Mutations in a nanobody designed against a plasmid pRiA4b Orf3-like protein

The starting design was a nanobody that sat mainly on the loops of its target, a plasmid pRiA4b Orf3-like domain-containing protein. All structures and outcomes reported here were computed from a structural model, and although plausible, they have not been checked by experiment. Residues are numbered sequentially along each chain.

Target sequence: MTDQIVRIRITLDDMQPAIWRRVELPASNSLRTLHLAIQAVMLFENYHLFRFDVGEASYGIPLDDDWMGPPTRDAANIRLGKLIERGVTTFIYTYDFGDDWRHSVEIEGVFPAESETDYPRFVDGERRAPPEDVGGLPGFEEFLDAVAKPRHSARKSMLEWYGRPFDPADISPDEIHTRMAKLAKRRAQGKTAHAKSLST

Starting nanobody sequence: EVQLVESGGGLVQPGGSLRLSCAASGFTFSRYIMHWVRQAPGKGLEWIGRISYRGRTDYAPSLKSLVTISRDNSKNTLYLQMNSLRAEDTATYYCVRIDSSSYYGGFHHWGQGTTVTVSS

The predicted pose of the binder on its target:
């Protein structure tokens, strides 16, 4: 097992200016962990189902009545390193099958782990991601228009609905770092507990 | 009340073409992605494809070259164009609106279906 780190670019499709993030995860991490990292860096709340589409294969949460594409395999059971071995460089991540937040995911490279660095980690990104449940691209475009115009008739109600400030240029890096730190901490604690169980 | 009504089914000869329609009412059609699904007699549900708000389409790999999904948001209508029809395309065809789902499930809205029979 190597300490290889995968650098991944995630871009929300069909938005201009582009909304994107870059993260780094161990190659031993699963697509389930990548899902949690995307949730963290986009400030999504993990309220909805998700799917990775990698070529003709789909990964997510297997459900008995999953008729919306090829049979869904468990995202926890496929590692980033395996995808790289297969030559995968790009794939699709969809969050919320009603709002249809489709993301293009690109593997940018593989590097040795840096000393004194916790993984997974956030690298950089631009533009604020859509509010949870805003109503897909049409709802988000309406929300952005309302926020941008001080006299927009829906501005007050939409800001009250959202419940906090929204600046399209502010990705809230402190909140992203907090969420990513919690994810990295859970991974480290799991490794320590596993190592202790093997030594006894 | 959300309503989806499929039409355009019927008997068609092998190699023929058929266009199905789905009339939507009771919701703001342009704000939802839409799906086509079919069920052949005695078989399970088979996903055909979907179309996003502004026309991005995704299809089942086995059907990509045979079908085209389109929408006219001004008429609240979803379409399925099928070409080079074969006996195995005999099925009841449904349009479906998917709502946001949680791990506990959610509502999906189905039409009553329209039946296509491909036979000499």
């Amino acid at each position: 097992m190597t300490d290889q780190i995968v650098r991944i670019r995630i871009t929300l499709d069909d938005m201009q200016p582009a909304i994107w993030r870059r993260v780094e995860l161990p190659a031993s991490n699963s697509l389930r962990t990548l899902h949690l990292a995307i949730q963290a860096v986009m400030l999504f709340e993990n309220y909805h189902l998700f799917r990775f589409d990698v070529g003709e294969a789909s990964y997510g949460i297997p459900l008995d009545d999953d008729w919306m594409g090829p049979p869904t395999r468990d995202a926890a059971n496929i590692r980033l390193g395996k995808l790289i071995e297969r030559g995968v460089t790009t794939f699709i991540y969809t969050y919320d099958f009603g709002d249809d937040w489709r993301h293009s995911v690109e593997i940018e490279g593989v590097f040795p782990a840096e000393s004194e660095t916790d993984y997974p980690r956030f690298v950089d990104g631009e533009r604020r991601a859509p509010p949870e449940d805003v109503g897909g691209l049409p709802g988000f475009e309406e929300f952005l228009d309302a926020v941008a115009k001080p006299r927009h008739s829906a501005r007050k109600s939409m800001l009250e609905w959202y419940g906090r400030p929204f600046d399209p240029a502010d990705i809230s890096p402190d909140e992203i770092h907090t969420r990513m730190a919690k994810l990295a901490k859970r991974r480290a604690q799991g490794k320590t507990a596993h190592a202790k169980s093997l030594s006894t | 009340e959300v309503q989806l009504v499929e039409s355009g089914g019927g008997l068609v000869q092998p190699g023929g073409s058929l266009r199905l329609s789905c009339a939507a009412s009771g919701f703001t059609f342009s704000r939802y992605i839409m799906h086509w699904v079919r069920q052949a007699p005695g078989k399970g549900l088979e996903w055909i494809g979907r179309i996003s708000y502004r026309g991005r389409t995704d299809y089942a790999p086995s059907l990509k070259s045979l079908v085209t999904i389109s929408r006219d948001n001004s008429k609240n209508t979803l379409y399925l164009q099928m070409n080079s029809l074969r006996a195995e395309d005999t099925a009841t065809y449904y349009c479906v609106r998917i709502d946001s789902s949680s791990y506990y499930g959610g509502f999906h809205h189905w039409g009553q279906g329209t039946t296509v029979t491909v036979s000499s």

The nanobody's framework residues V37, L45, W47 and W110 gathered around target W67, joined by I98 from CDR3, the third binding loop. In CDR1 and CDR2, R31, R50, R54 and R56 formed salt bridges with target E142, D100, E141 and D14, respectively. All mutations below were made in the nanobody.

The first variant changed D to T at position 58 in CDR2, where the aspartate grazed target R102. It ranked worse than the starting design. Threonine made no lasting contact, and removing a negative charge beside the target arginine probably cost some electrostatic attraction.

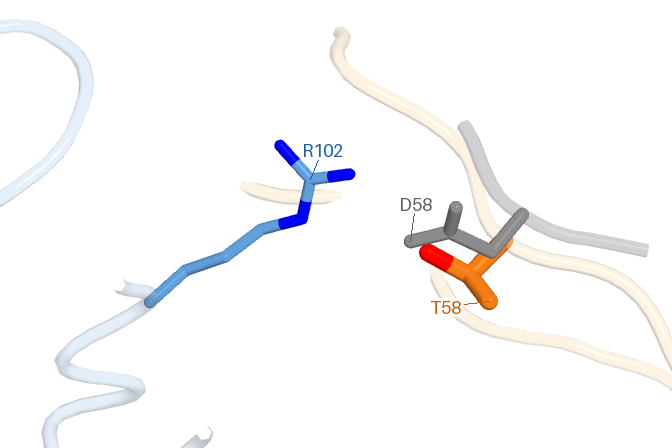
D to T at position 58 beside target R102, with the old side chain in gray, the new one in orange and the target in blue. Dashes in these pictures mark polar contacts in a single prediction; some don't hold up in repeat predictions, and the text doesn't count them.

Mutating G to P at position 105 replaced a CDR3 residue that had no persistent contact with the target. The change was predicted to be neutral. Proline also stayed clear of the target, and the loop apparently tolerated its stiffer backbone.

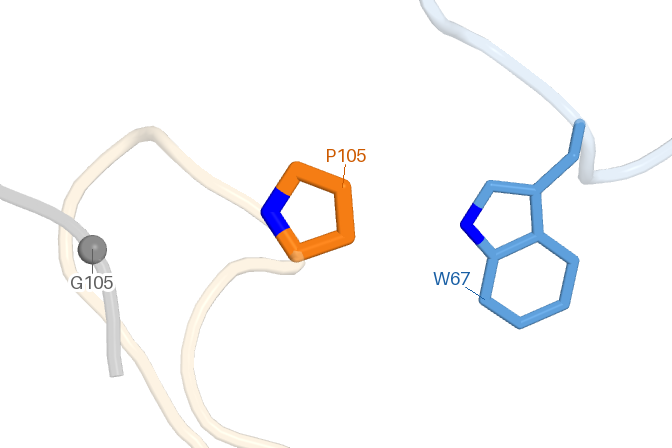
G to P at position 105 near target W67, with the old nanobody laid onto the new pose.

In CDR2, Y53 hydrogen-bonded to the backbone of target D99 and rested against target L137 and P138. Changing Y to M at position 53 was predicted to impair binding severely. The variant could not be placed reliably on the target, which suggested that a flexible hydrophobic chain could not stand in for the tyrosine's ring and hydroxyl.

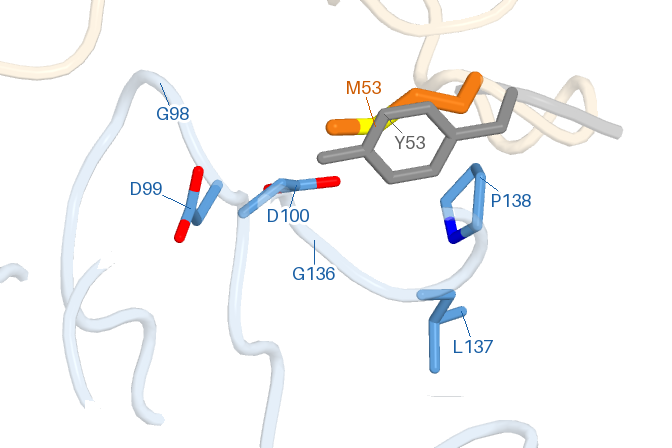
Y to M at position 53, with target D99, L137 and P138.

The next variant carried S to P at position 100, whose serine hydrogen-bonded from CDR3 to target D96. It scored below the starting design. Proline lay against target G98, and nanobody Y53 gained contact with target G136, but this packing apparently did not repay the lost hydrogen bond.

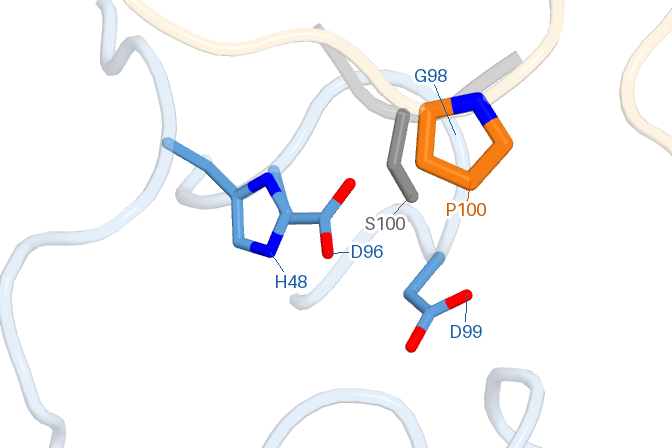
S to P at position 100, with target H48, D96, G98 and D99.

I to R at position 33 altered a CDR1 residue that leaned on target D100. This variant ranked far worse, and its position on the target was uncertain. Although arginine can pair with aspartate, a long, charged side chain may not have fitted a space that suited a compact hydrophobic one.

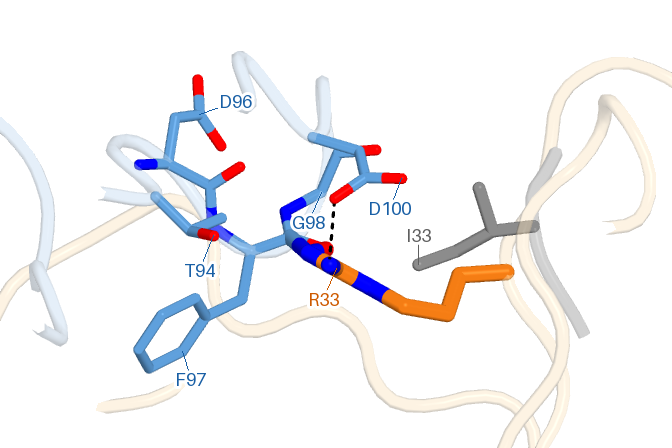
I to R at position 33, with target D96, F97 and D100.

The same contact with target D100 was then varied by I to L at position 33. Predicted binding was essentially unchanged, and the starting design was retained. Leucine preserved the contact. Elsewhere, new packing against target L49, P70 and P138 may have offset the loss of the hydrogen bond from nanobody S100 to target D96.

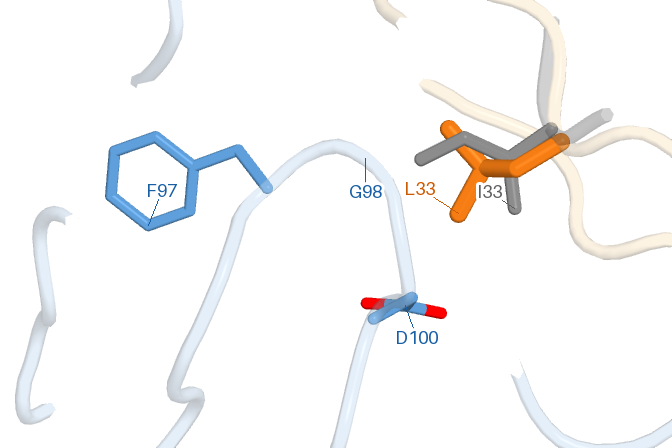
I to L at position 33, with target F97, G98 and D100.

One variant combined S to N at position 52, Y to R at position 103 and G to P at position 105. S52 in CDR2 had only brushed target D100, Y103 in CDR3 had lain against target L49 and I61, and G105 had no regular partner. The combination was predicted to improve binding and became the best design so far. N52 hydrogen-bonded to target D14 and R103 to the backbone of target N46, while P105 remained free. Nanobody R50 also gained a hydrogen bond to target T94. The added polar contacts were a plausible cause, but no single mutation could be credited.

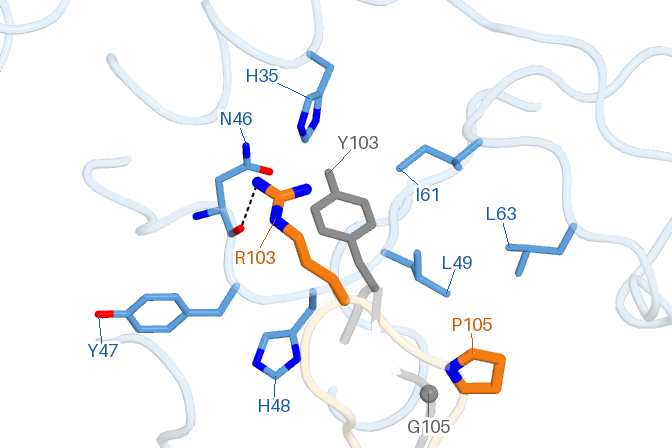
Y to R at position 103 and G to P at position 105, with target N46, L49, I61 and L63.

On this new background, S to L at position 102 replaced a CDR3 serine in glancing contact with target Y47, H48 and L49. The variant ranked level with the best design so far and was not kept. Leucine found no stable partner, so this side chain probably contributed little.

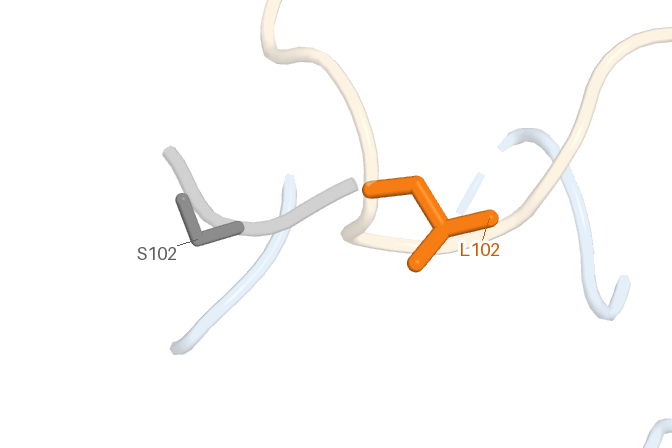
S to L at position 102, with the old nanobody laid onto the new pose and no target residue close enough to draw.

I to G at position 98 removed a CDR3 side chain that touched target W67, M68 and F97. It was predicted to destabilize the complex greatly. Glycine kept none of these contacts, and hydrogen bonds to target D14, H48 and T94 disappeared as well. Nanobody P105 and F107 picked up contacts on the same hydrophobic patch, but seemingly could not make up for the isoleucine.

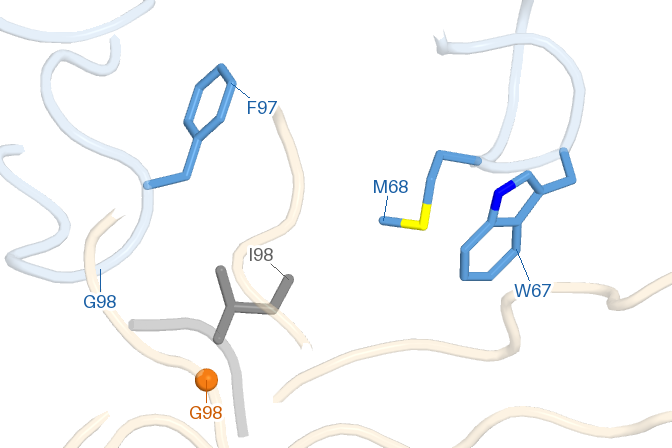
I to G at position 98, with target W67, M68, F97 and G98.

Another variant joined H to Y at position 35, I to L at position 98 and S to L at position 102. H35 in CDR1 had skimmed target M68, I98 had covered target W67, M68 and F97, and S102 had sat at the edge of target residues 47 to 49. Together they were predicted to be neutral and were not carried forward. L98 kept the isoleucine's contacts, Y35 settled against target M68, and nanobody N52 switched its hydrogen bond from target D14 to D100. Leucine appeared able to fill position 98, although opposing effects could have cancelled.

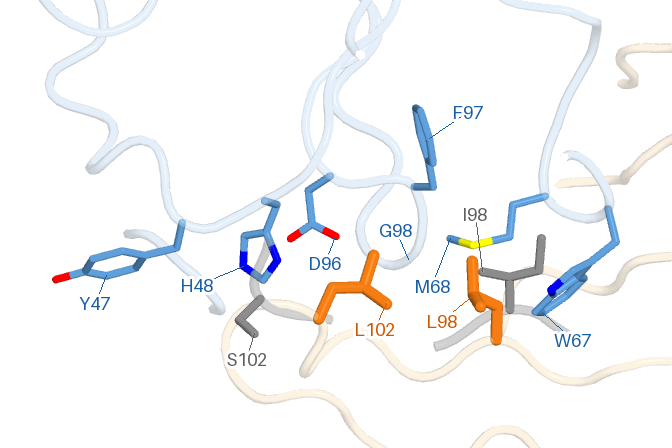
I to L at position 98 and S to L at position 102, with target H48, W67, M68 and F97.

I to L at position 33 was next combined with P to G at position 105 and G to L at position 106. Of the old residues, only I33 had a consistent partner, target D100. The variant scored below the best design so far. L33 held that contact and L106 reached target M68 and F97, but nanobody S100 lost its hydrogen bonds to target D96 and D99. The CDR3 mutations may have reshaped the loop, though their effects were not separated.

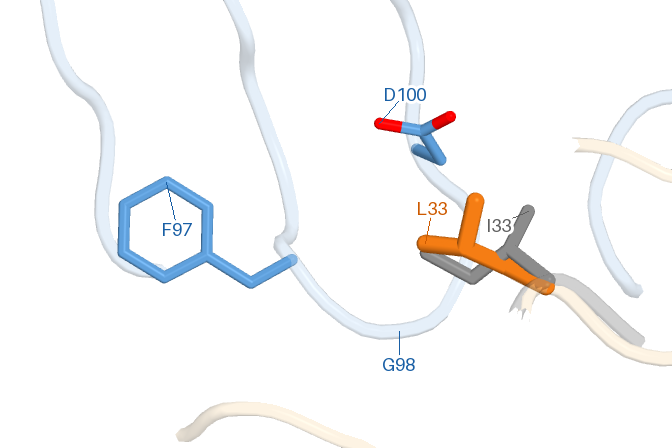
I to L at position 33 in the combined variant, with target F97, G98 and D100.

F to I at position 29 changed a CDR1 residue that did not engage the target. The mutation was predicted to be beneficial and was carried forward. Isoleucine made no direct contact either. Nanobody H35, W47 and S101 gained packing against target M68, P70 and H48, respectively, while contacts made by R31, R50 and I98 with target P138, T94 and F97 were lost. These shifts did not clearly explain the gain.

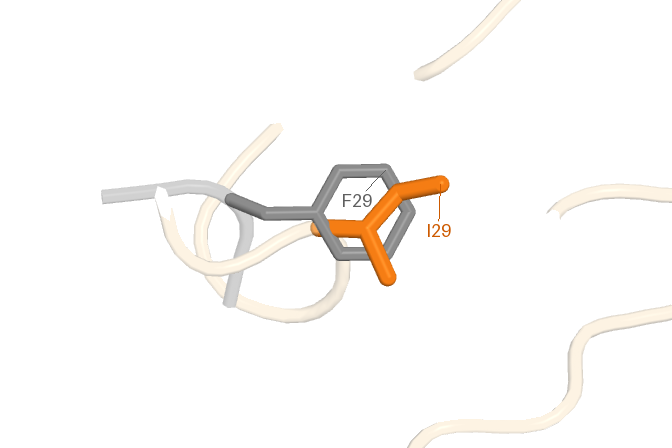
F to I at position 29, with no target residue close enough to draw.

In the updated design, nanobody R103 lay against target L49 and L63, and its backbone hydrogen-bonded to target W67. R to N at position 103 left the ranking about the same, so arginine stayed. Asparagine kept the backbone bond and touched target M68, suggesting that this position did not depend on a positive charge.

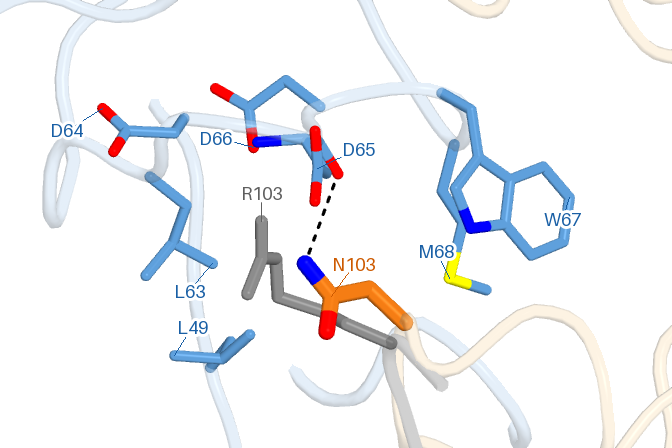
R to N at position 103, with target L49, L63, W67 and M68.

N to F at position 52 replaced the CDR2 asparagine that hydrogen-bonded to target D14. The variant scored far below the best design so far, and no dependable binding arrangement emerged. A bulky nonpolar ring was probably ill suited to the space near target D14 and D100, which had accepted both serine and asparagine.

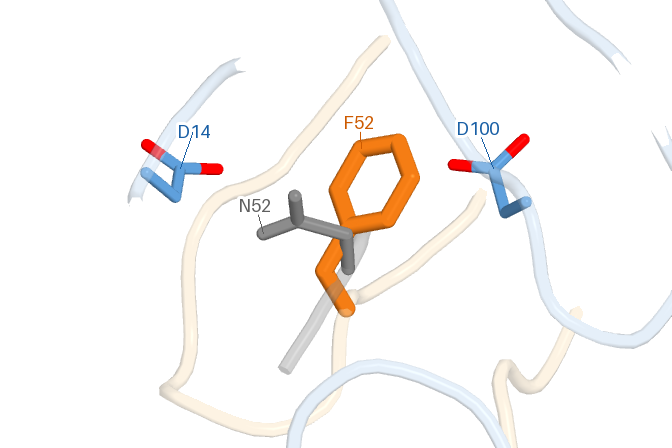
N to F at position 52, with target D14 and D100.

The neighbouring tyrosine now rested on target G136, L137 and P138. Changing Y to K at position 53 was predicted to be deleterious. Lysine retained only P138, and nanobody N52 lost its hydrogen bond, and R54 its packing, with target D14. As with methionine, a flexible chain seemed a poor substitute for a flat ring on this surface.

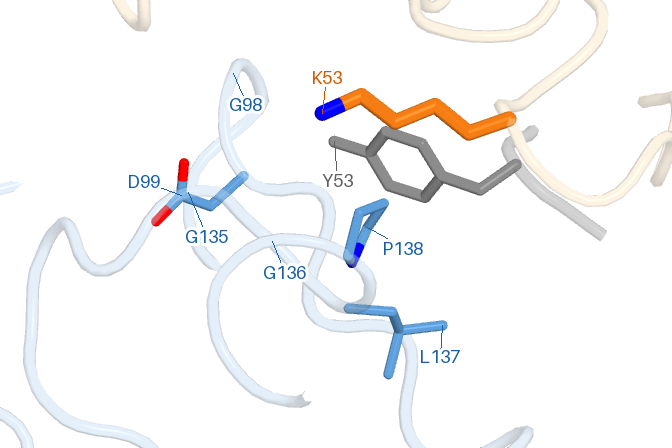
Y to K at position 53, with target G136, L137 and P138.

I to L at position 33 was then tried alone on the best design so far, in which the isoleucine still met target D100. This time it ranked better and was kept. Leucine touched the same residue, so the contacts offered no explanation. Since the mutation had been neutral in the starting design, its value apparently depended on the changes made in between.

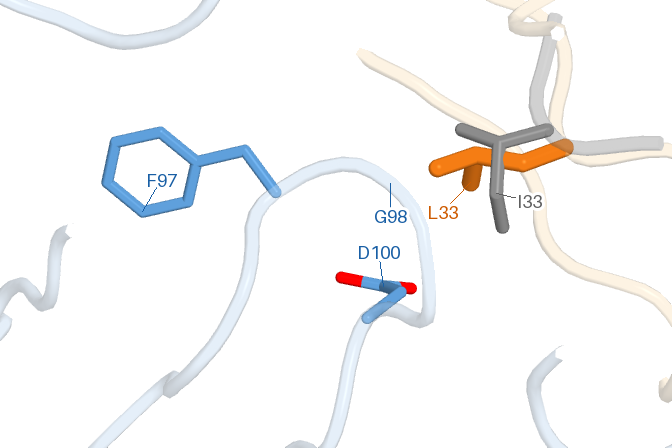
I to L at position 33 in the design carrying I29, with target F97, G98 and D100.

P to L at position 105 replaced a proline that by now touched target W67. Predicted binding hardly changed, and proline was retained. Leucine met the same tryptophan, while nanobody R103 gained packing against target D66 and M68 and nanobody R50 came near the like-charged target R51. These effects may have balanced.

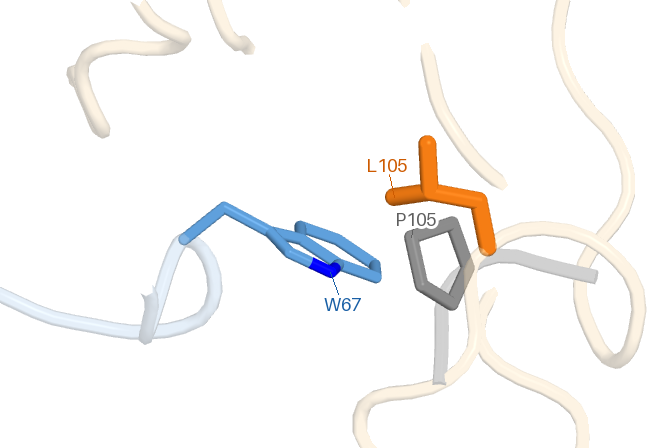
P to L at position 105, with target W67.

The best design overall ranked far better than the start, and its interface was predicted with confidence. It carried F to I at position 29, I to L at position 33, S to N at position 52, Y to R at position 103 and G to P at position 105.

Final nanobody sequence: EVQLVESGGGLVQPGGSLRLSCAASGFTISRYLMHWVRQAPGKGLEWIGRINYRGRTDYAPSLKSLVTISRDNSKNTLYLQMNSLRAEDTATYYCVRIDSSSRYPGFHHWGQGTTVTVSS

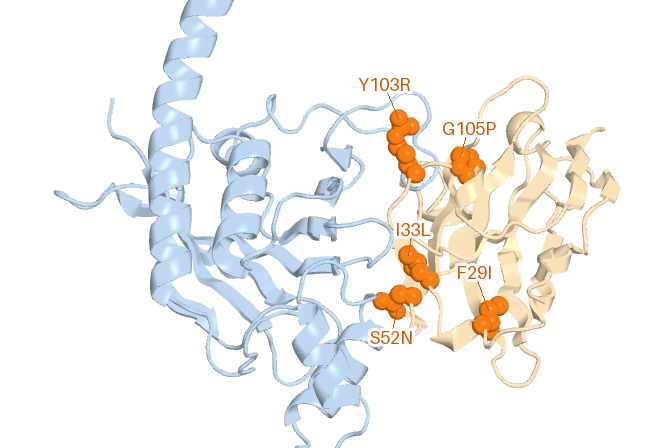
The final complex, with the target in pale blue, the nanobody in pale orange and the mutated side chains as orange spheres.

Overall, the predictions favored a binder that enclosed target W67 and M68 with hydrophobic side chains, supplied by framework V37, L45, W47 and W110 and a branched residue at position 98. They also favored complementary charges, with nanobody R50, R54 and R56 facing target D100, E141 and D14, and nanobody D58 forming a salt bridge with target R102. The preferred nanobody had tyrosine at 53 against target L137 and P138, a small polar residue at 52 near target D14, and serine over proline at 100. Isoleucine at 29 and, in the later background, leucine at 33 helped for reasons the contacts did not reveal, whereas positions 102, 103 and 105 tolerated the single substitutions tried. The changes predicted to be worth avoiding were arginine at 33, a bulky ring at 52, and loss of the ring at 53, the negative charge at 58 or the side chain at 98.